Design review of a minibinder against Halomonas FlhE

The starting design was a helical minibinder of 76 residues with no reliably defined seat on its target, the flagellar protein FlhE from Halomonas. Every complex described here was modeled, and every binding outcome was predicted from those models rather than measured.

Target sequence: MKAWLGALMVLLAGASWGQAGTPAVSGSWVAQAEGVRVAVPGRDTDSRALSGAAPPDAQIARISWQYATPPGALLEAWLCHPQRCLRLNGVRGQSQGLAGLSAVQPLHFRFRLGQGAKPVQVNGLQVIVDHRRPAAAKAQKTVGQ

Starting design: SFADQFESAEEMARFLYENMGATEQEDVLEAVAEEDEELGEEVAAKLLKMIEDPQTKKALKVLLEWLGFDIEAAEQ

The predicted pose of the binder on its target:
């Protein structure tokens, strides 16, 4: 009899202990895609999809991208969500340009040869997505709390 | 200067864990490591131990490897 009263107190203590932990910032995912050869002037070359798991209502907060090209490559690059593409200004960077879009949707890279460029092999296609749920964004709005 | 706001690597790691996603954490850790490489690596190690979500932990690990952090030693 007294043993299960002790078990109940342990469960309550465990719940309190768990509540002492600070809530995590929203989640992140990382994805890679196979390299692509960008060889046809005037034509877009798209990578395969890059995706990860996120809550259904999660929104992109920030992205980090990376790709690799030979030295001196002349290449235009984008990171595309189903709803819009973000122009990339270098082989590596971070941006909030896709913020607010669904984080459960896949992304893909898009490339185009620059004027006068030779064919380019692009490797190391990688994206990291930081995401937040709308409830977390609403909680941040409460200033002075 | 950012590091001066904290009394320990643990306190800094807690702040990053509570307030930032993986891409922001990388930015801060890069800046910290530029001023004090040993502190940057210590904070990164403590931060990685705090993150329980496997995908979020993987994302931060990838970012830190890009920066050249020795995350394998930090996890031992």
């Amino acid at each position: 009899m007294k043993a299960w009263l002790g078990a109940l107190m342990v469960l309550l203590a465990g719940a309190s202990w768990g509540q002492a932990g600070t809530p995590a910032v929203s989640g992140s995912w990382v994805a890679q895609a196979e390299g692509v050869r960008v060889a046809v002037p005037g034509r877009d070359t798209d990578s395969r999809a890059l995706s990860g798991a996120a809550p259904p209502d999660a929104q992109i907060a920030r992205i980090s991208w990376q790709y690799a090209t030979p030295p001196g490559a002349l290449l235009e690059a984008w990171l595309c969500h189903p709803q819009r593409c973000l122009r990339l200004n270098g082989v590596r960077g971070q941006s909030q340009g896709l913020a607010g879009l669904s984080a459960v949707q896949p992304l893909h890279f898009r490339f185009r040869l620059g004027q006068g460029a030779k064919p380019v092999q692009v490797n190391g296609l990688q994206v990291i997505v930081d995401h937040r749920r709308p409830a977390a964004a609403k909680a941040q709005k409460t200033v002075g709390q | 200067s950012f590091a001066d706001q904290f009394e320990s690597a643990e306190e800094m790691a807690r702040f990053l864990y509570e307030n930032m996603g993986a891409t922001e954490q990388e930015d801060v850790l890069e800046a910290v490591a530029e001023e004090d490489e040993e502190l940057g690596e210590e904070v990164a190690a403590k931060l990685l131990k705090m993150i329980e979500d496997p995908q979020t932990k993987k994302a931060l690990k990838v970012l830190l490897e890009w920066l050249g952090f020795d995350i394998e030693a930090a996890e031992q």

In trial 1, p.Glu18Lys + p.Thr23Ile + p.Thr56Ile in the binder was expected to lower affinity relative to the start. The edits reversed a charge in helix 1 and removed hydroxyls from helices 2 and 4. Neither design could be placed with confidence, so contacts offered no explanation.

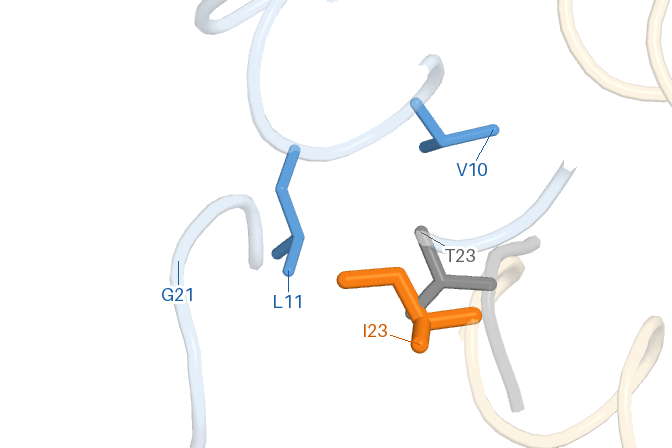
Binder edit p.Thr23Ile, with the old binder overlaid on the new pose, showing the old side chain in gray, the new one in orange and target Val10, Leu11 and Gly21 in blue. Dashes in these pictures mark polar contacts in a single prediction; the text goes by what most predictions agree on, which may be fewer bonds.

With p.Ala59Ile present in trial 2, the binder's hold on the target was predicted to loosen. A methyl group in helix 4 became a larger, branched side chain, but the placement was uncertain before and after, leaving the cause open.

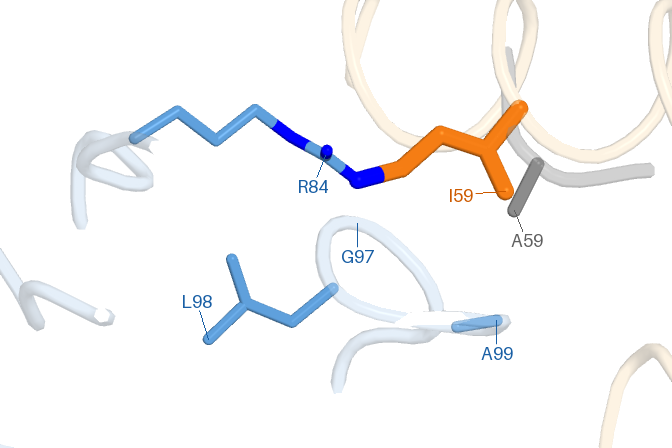
Binder edit p.Ala59Ile with target Arg84, Gly97, Leu98 and Ala99, the old binder overlaid on the new pose.

For p.Glu26Gln in trial 3, the computed binding verdict was greatly improved. The binder now took a definite position, in which Gln26, in helix 2, only grazed target Ser64. So light a contact hardly explained the gain; removing a negative charge while keeping the side chain's size may have made this face easier to bury. The variant became the best design so far.

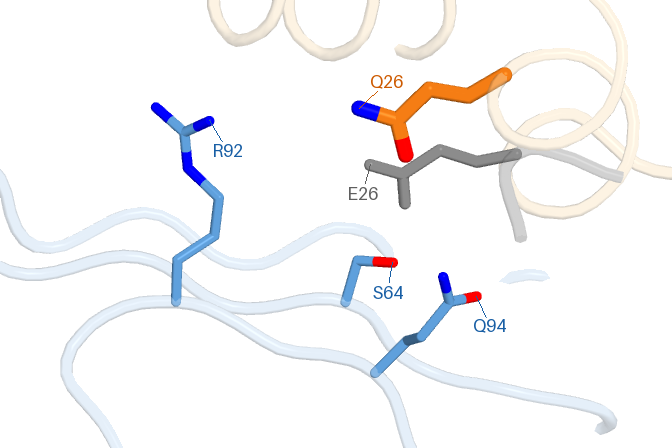
Binder edit p.Glu26Gln with target Ser64, Arg92 and Gln94.

Trial 4 assessed p.Ile51Val, and the variant was predicted to bind far less strongly than the best design so far. Binder Ile51 lay in a loop with no lasting target contact, yet trimming one carbon left the complex ill defined. It may have supported the binder's own fold, and it was retained.

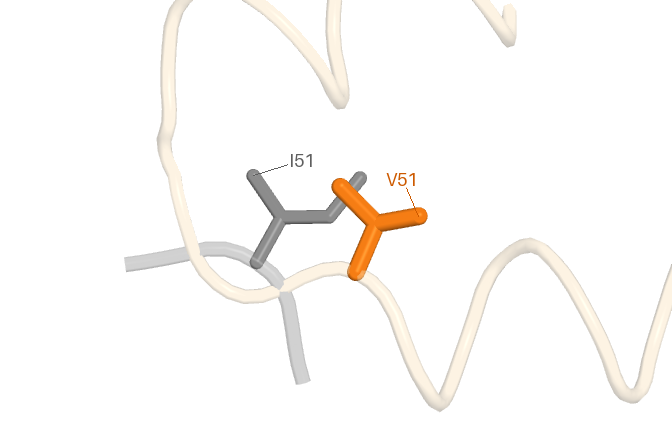
Binder edit p.Ile51Val, with no target residue near enough to be drawn.

In trial 5, p.Glu24Arg + p.Ala59Leu + p.Trp66Leu was expected to lower affinity sharply. Binder Glu24, in helix 2, had brushed target Arg62 and Asp130, while binder Ala59 had rested on target Val30 and Ile128. Binder Trp66, in helix 4, had lain across target Ser64, Trp65, Gln66, Arg92, Gln126 and Ile128, with a hydrogen bond to Gln126 and a backbone hydrogen bond to Arg92. The variant had no dependable placement. Losing the broad indole ring was a plausible cause, though the edits could not be separated.

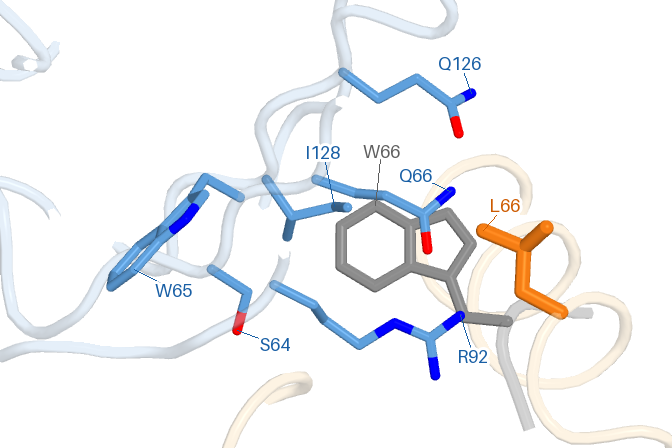
Binder edit p.Trp66Leu, overlaid on the earlier pose, with target Ser64, Trp65, Gln66, Arg92, Gln126 and Ile128.

Once p.Glu24His + p.Gln55Val + p.Leu63Ile was introduced in trial 6, the modeled hold loosened greatly. In helix 4, binder Gln55 had lain against target Trp29 and Ala53 and hydrogen-bonded to the latter's backbone, and binder Leu63 had met target Ile128. No clear arrangement survived. Valine could not supply that hydrogen bond, but the lost charge at binder position 24 or the altered branching at 63 may also have mattered.

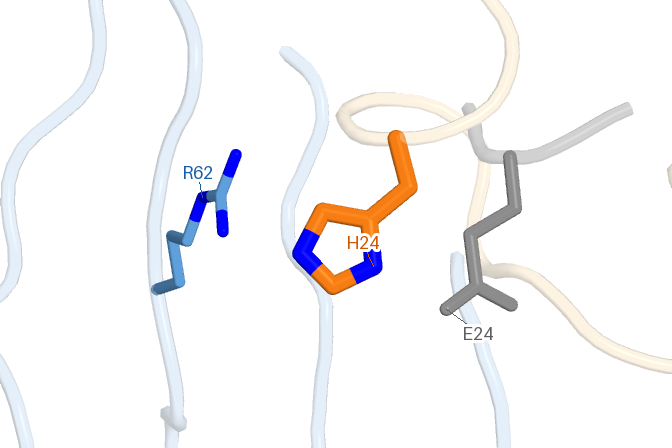
Binder edit p.Glu24His with target Arg62.

The predicted verdict on p.Thr23Ile alone, in trial 7, was roughly steady binding. Binder Thr23 had hydrogen-bonded to target Asp130, whereas isoleucine leaned on target Ala61, Arg62 and Asp130. The binder shifted, its Glu24 gaining a salt bridge to target Arg132 and its Gln26 hydrogen bonds to target Arg62 and Asp130. In exchange, its Ala22 and Asp27 lost hydrogen bonds to target Asp130 and Gln94 respectively, and its Ala59 left target Ile128. Gains and losses apparently canceled, and the edit was not carried forward.

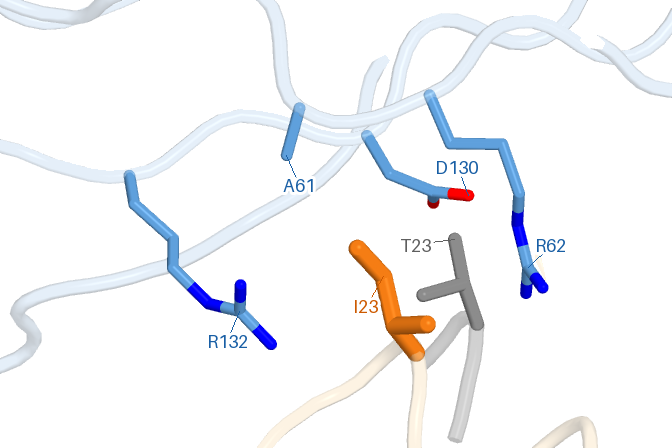
Binder edit p.Thr23Ile with target Ala61, Arg62, Asp130 and Arg132, the old binder overlaid on the new pose.

Trial 8 examined p.Met20Phe, which was predicted to bind less strongly than the best design so far. Neither side chain at this loop position engaged the target consistently. The binder nevertheless moved, its Ala22 gaining a backbone hydrogen bond to target Ser28 and its Val62 sliding from target Val30 to Ile128. The rigid ring may have acted indirectly by reshaping the loop.

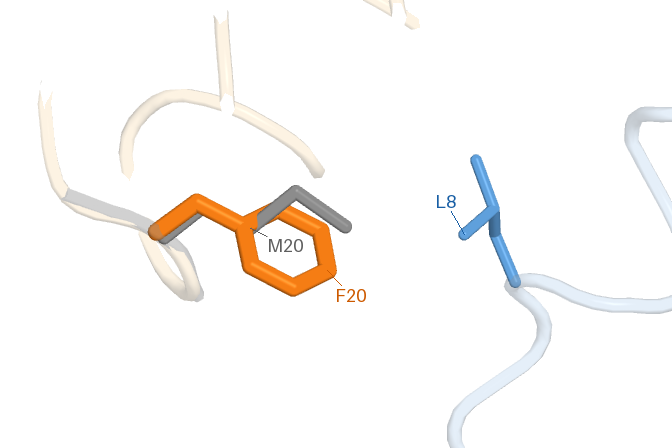
Binder edit p.Met20Phe with target Leu8, the old binder overlaid on the new pose.

In trial 9, p.Gln5Leu + p.Glu18Lys + p.Gln25Arg was expected to raise affinity. Binder Glu18 had skimmed target Thr22 and Pro23, but none of the new residues, in a loop, helix 1 and helix 2 respectively, kept a regular target contact. As the binder resettled, its Ala22 and Thr23 gave up hydrogen bonds to target Asp130. Ala22 instead rested against that residue, and Thr23 against target Arg62, with a backbone hydrogen bond. Added positive charge may have eased repulsion within the acidic binder, but no single edit could be credited. All three were carried forward.

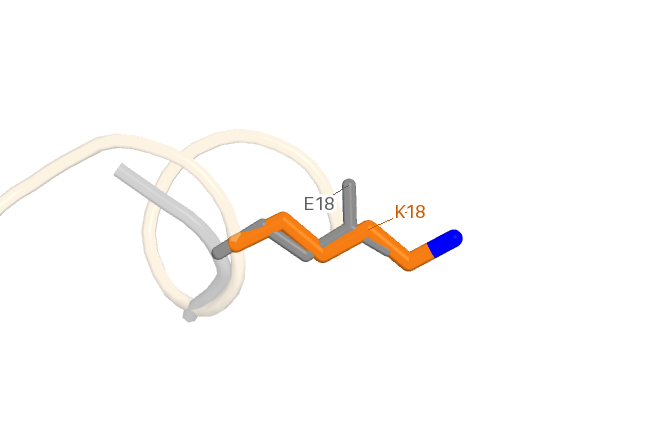
Binder edit p.Glu18Lys, the old binder overlaid on the new pose, with no target residue near enough to be drawn.

With p.Thr23Tyr present in trial 10, the binder's hold was predicted to loosen greatly. The tyrosine contacted target Ala61, Arg62 and Asp130 and hydrogen-bonded to target Gln96, but the binder was displaced and the backbone hydrogen bond to target Arg62 disappeared. Since isoleucine had been tolerated in an earlier design, the ring's bulk seemed a likelier problem than the loss of threonine itself.

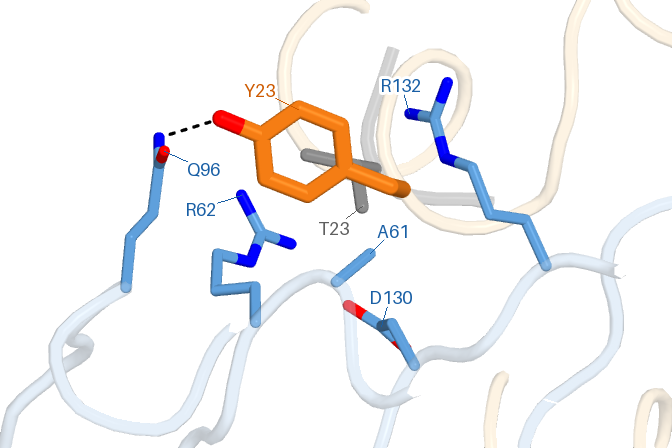
Binder edit p.Thr23Tyr with target Ala61, Arg62, Gln96, Asp130 and Arg132.

For p.Leu63Phe in trial 11, the computed binding verdict was improved. Both side chains reached from helix 4 to target Ile128, so the partner was unchanged. The wider aromatic face probably covered this hydrophobic strand residue more fully. The edit joined the best design so far.

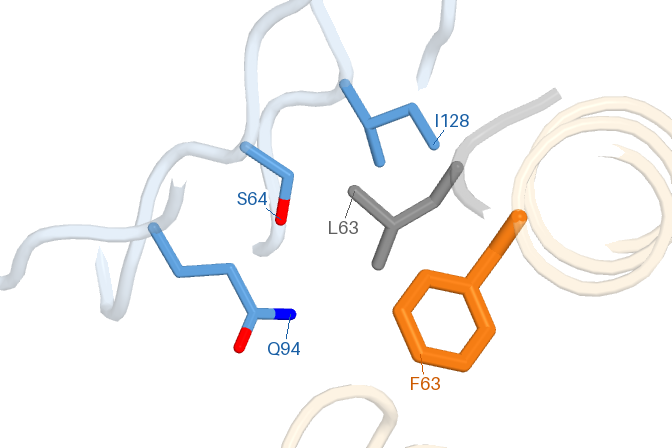
Binder edit p.Leu63Phe with target Ser64, Gln94 and Ile128.

Trial 12 assessed p.Val62Tyr, and the variant was predicted to bind far less strongly than the best design so far. Binder Val62, in helix 4, had covered target Val30, whereas tyrosine lay against target Gln126. In the shifted complex, binder Trp66 gained packing against target Arg92 but lost its contact with target Trp65 and its hydrogen bond to Gln126, and binder Thr56 parted from target Gly27. The tyrosine seemed to compete with the tryptophan for space.

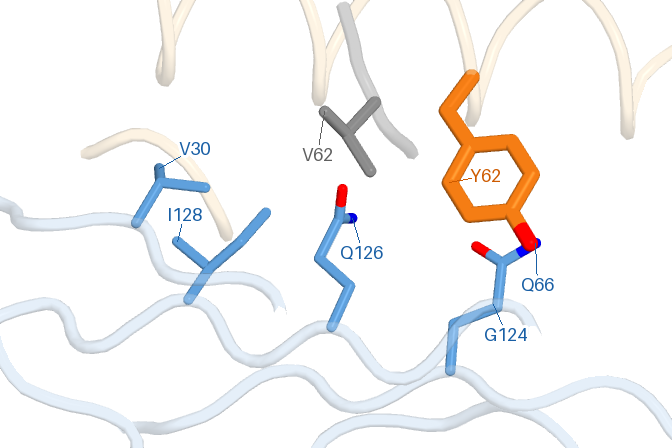
Binder edit p.Val62Tyr with target Val30, Gln66, Gly124, Gln126 and Ile128.

In trial 13, p.Tyr17Leu + p.Gly21Asn + p.Thr23Arg was expected to lower affinity sharply. Binder Tyr17, in helix 1, had rested on target Gln145, loop residue Gly21 had just reached target Pro23 and Ser26, and Thr23 had sat against target Arg62 and Asp130. The variant's position could not be established. Placing an arginine beside target Arg62 or losing glycine's flexibility might have contributed, but neither was tested alone.

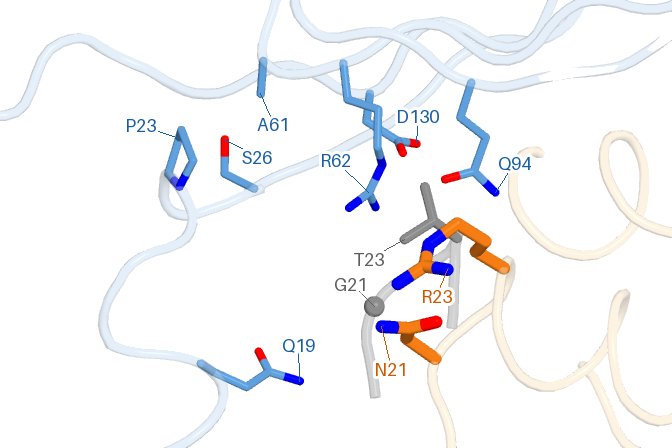
Binder edits p.Gly21Asn + p.Thr23Arg with target Gln19, Pro23, Ser26, Ala61, Arg62, Gln94 and Asp130.

With p.Asp4Tyr in place in trial 14, the binder's grip was predicted to stay about the same. Neither aspartate nor tyrosine at this loop position made a persistent target contact, which probably explained why so large a chemical change mattered so little. The edit was not kept.

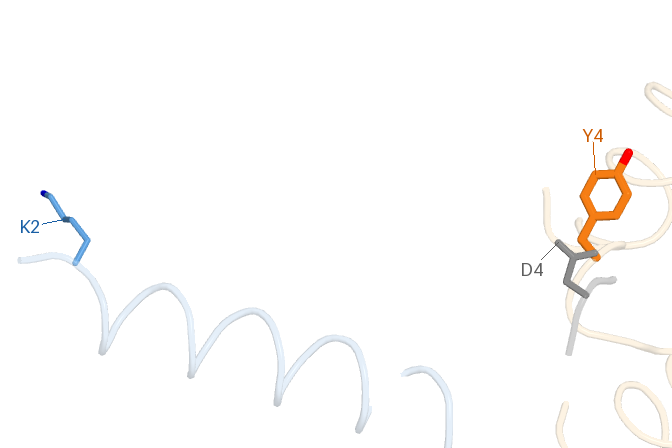
Binder edit p.Asp4Tyr with target Lys2.

The predicted verdict on p.Glu24Lys + p.Ala59Ile + p.Val62Ala, in trial 15, was much worse binding. Binder Glu24 had formed a salt bridge with target Arg132, binder Ala59 had nestled against target Ser28, Trp29 and Val30, and binder Val62 had shared Val30. The variant found no convincing seat. Charge repulsion, crowding and lost hydrophobic cover were all plausible, and their shares were unknown.

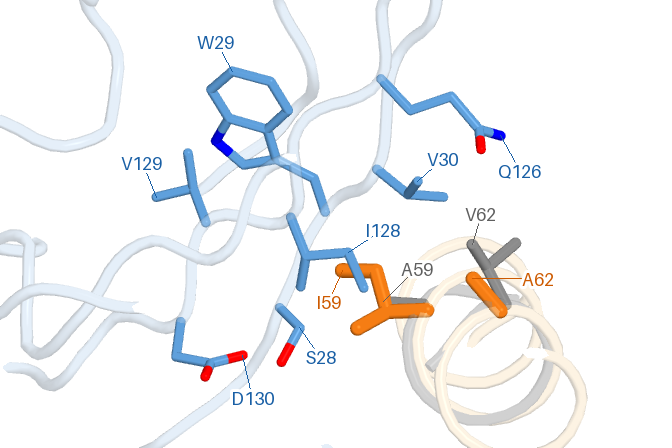
Binder edits p.Ala59Ile + p.Val62Ala, overlaid on the earlier pose, with target Ser28, Trp29, Val30, Gln126, Ile128, Val129 and Asp130.

Trial 16 examined p.Phe2Gln, which was predicted to bind less strongly than the best design so far. This loop position had no stable target contact either way, but the binder moved and its Thr56 came away from target Gly27. The contacts did not show how removing the ring caused that shift.

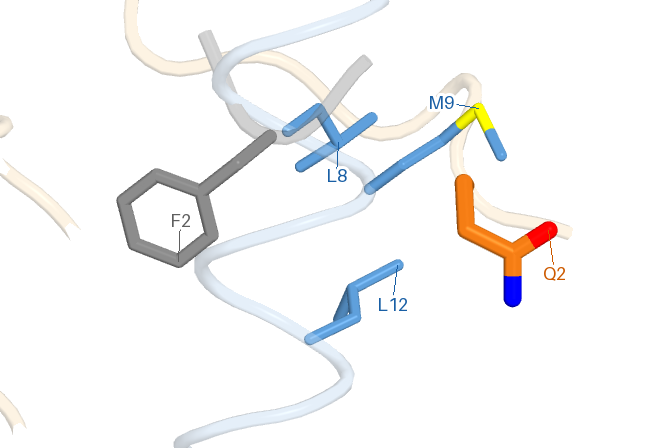
Binder edit p.Phe2Gln with target Leu8, Met9 and Leu12, the old binder overlaid on the new pose.

In trial 17, p.Ala59Tyr was expected to lower affinity greatly. The binder's alanine had fitted against target Ser28, Trp29 and Val30, and with tyrosine there the docking became uncertain. Helix 4 probably approached this strand too closely to admit a large side chain, consistent with the earlier losses involving isoleucine and leucine.

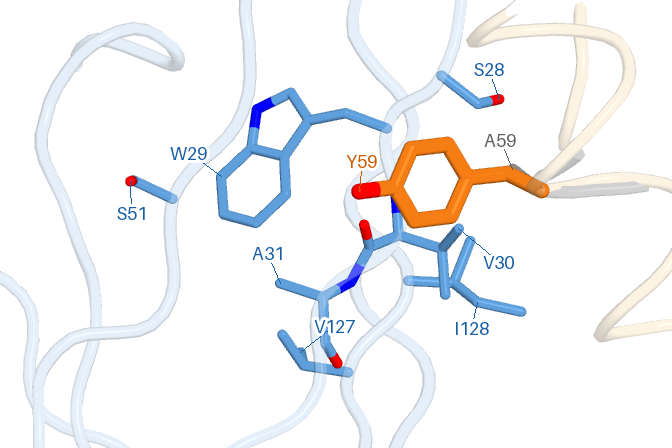
Binder edit p.Ala59Tyr, overlaid on the earlier pose, with target Ser28, Trp29, Val30, Ala31, Ser51, Val127 and Ile128.

The best design overall came from trial 11 and carried p.Gln5Leu + p.Glu18Lys + p.Gln25Arg + p.Glu26Gln + p.Leu63Phe. It was predicted to bind far better than the start, through a confidently modeled interface.

Final design: SFADLFESAEEMARFLYKNMGATERQDVLEAVAEEDEELGEEVAAKLLKMIEDPQTKKALKVFLEWLGFDIEAAEQ

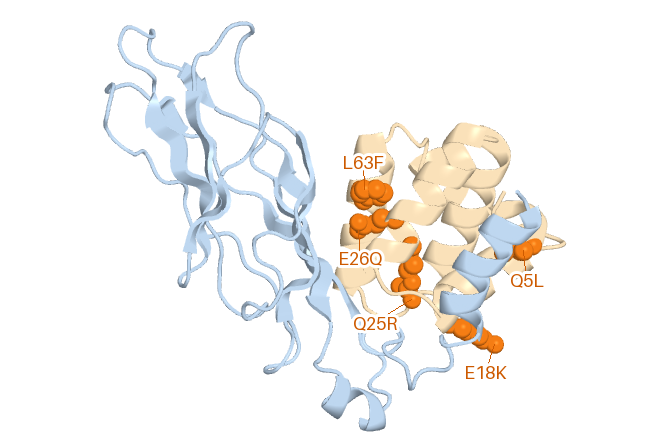
The whole final complex, with the target in pale blue, the binder in pale orange and the side chains that differ from the start as orange spheres.

The predictions favored a binder that laid helix 4 across the target's strands around Val30 and Ile128. On the binder, that meant a small Ala59, a compact hydrophobic Val62 and an aromatic Phe63, each supported by a single edit. Binder Trp66 supplied broad packing and hydrogen bonds, the polar Gln55 and Thr56 bonded to the target backbone at Ala53 and at Ser28 and Gln145 respectively, and Lys58 added cover on target Val30. These four were never edited alone, so their importance was inferred mainly from contacts. At the margins, binder Leu5 and Tyr17 rested on target Met9 and Gln145.

From helix 2, the predictions favored a polar face matched to the target's charged patch. Neutral Gln26 was strongly preferred to glutamate and ended up hydrogen-bonded to target Arg62 and Asp130. The binder's acidic Glu24 and Asp27 paired with target Arg132 and Arg62, while its modestly sized Ala22 and Thr23 made backbone hydrogen bonds with target Ser26 and Arg62. The models argued against enlarging binder position 59, placing tyrosine at 23 or 62 and, less certainly, removing the acid at 24. They also favored keeping binder Phe2, Met20 and Ile51, where edits weakened predicted binding even though those residues had no lasting contact with the target.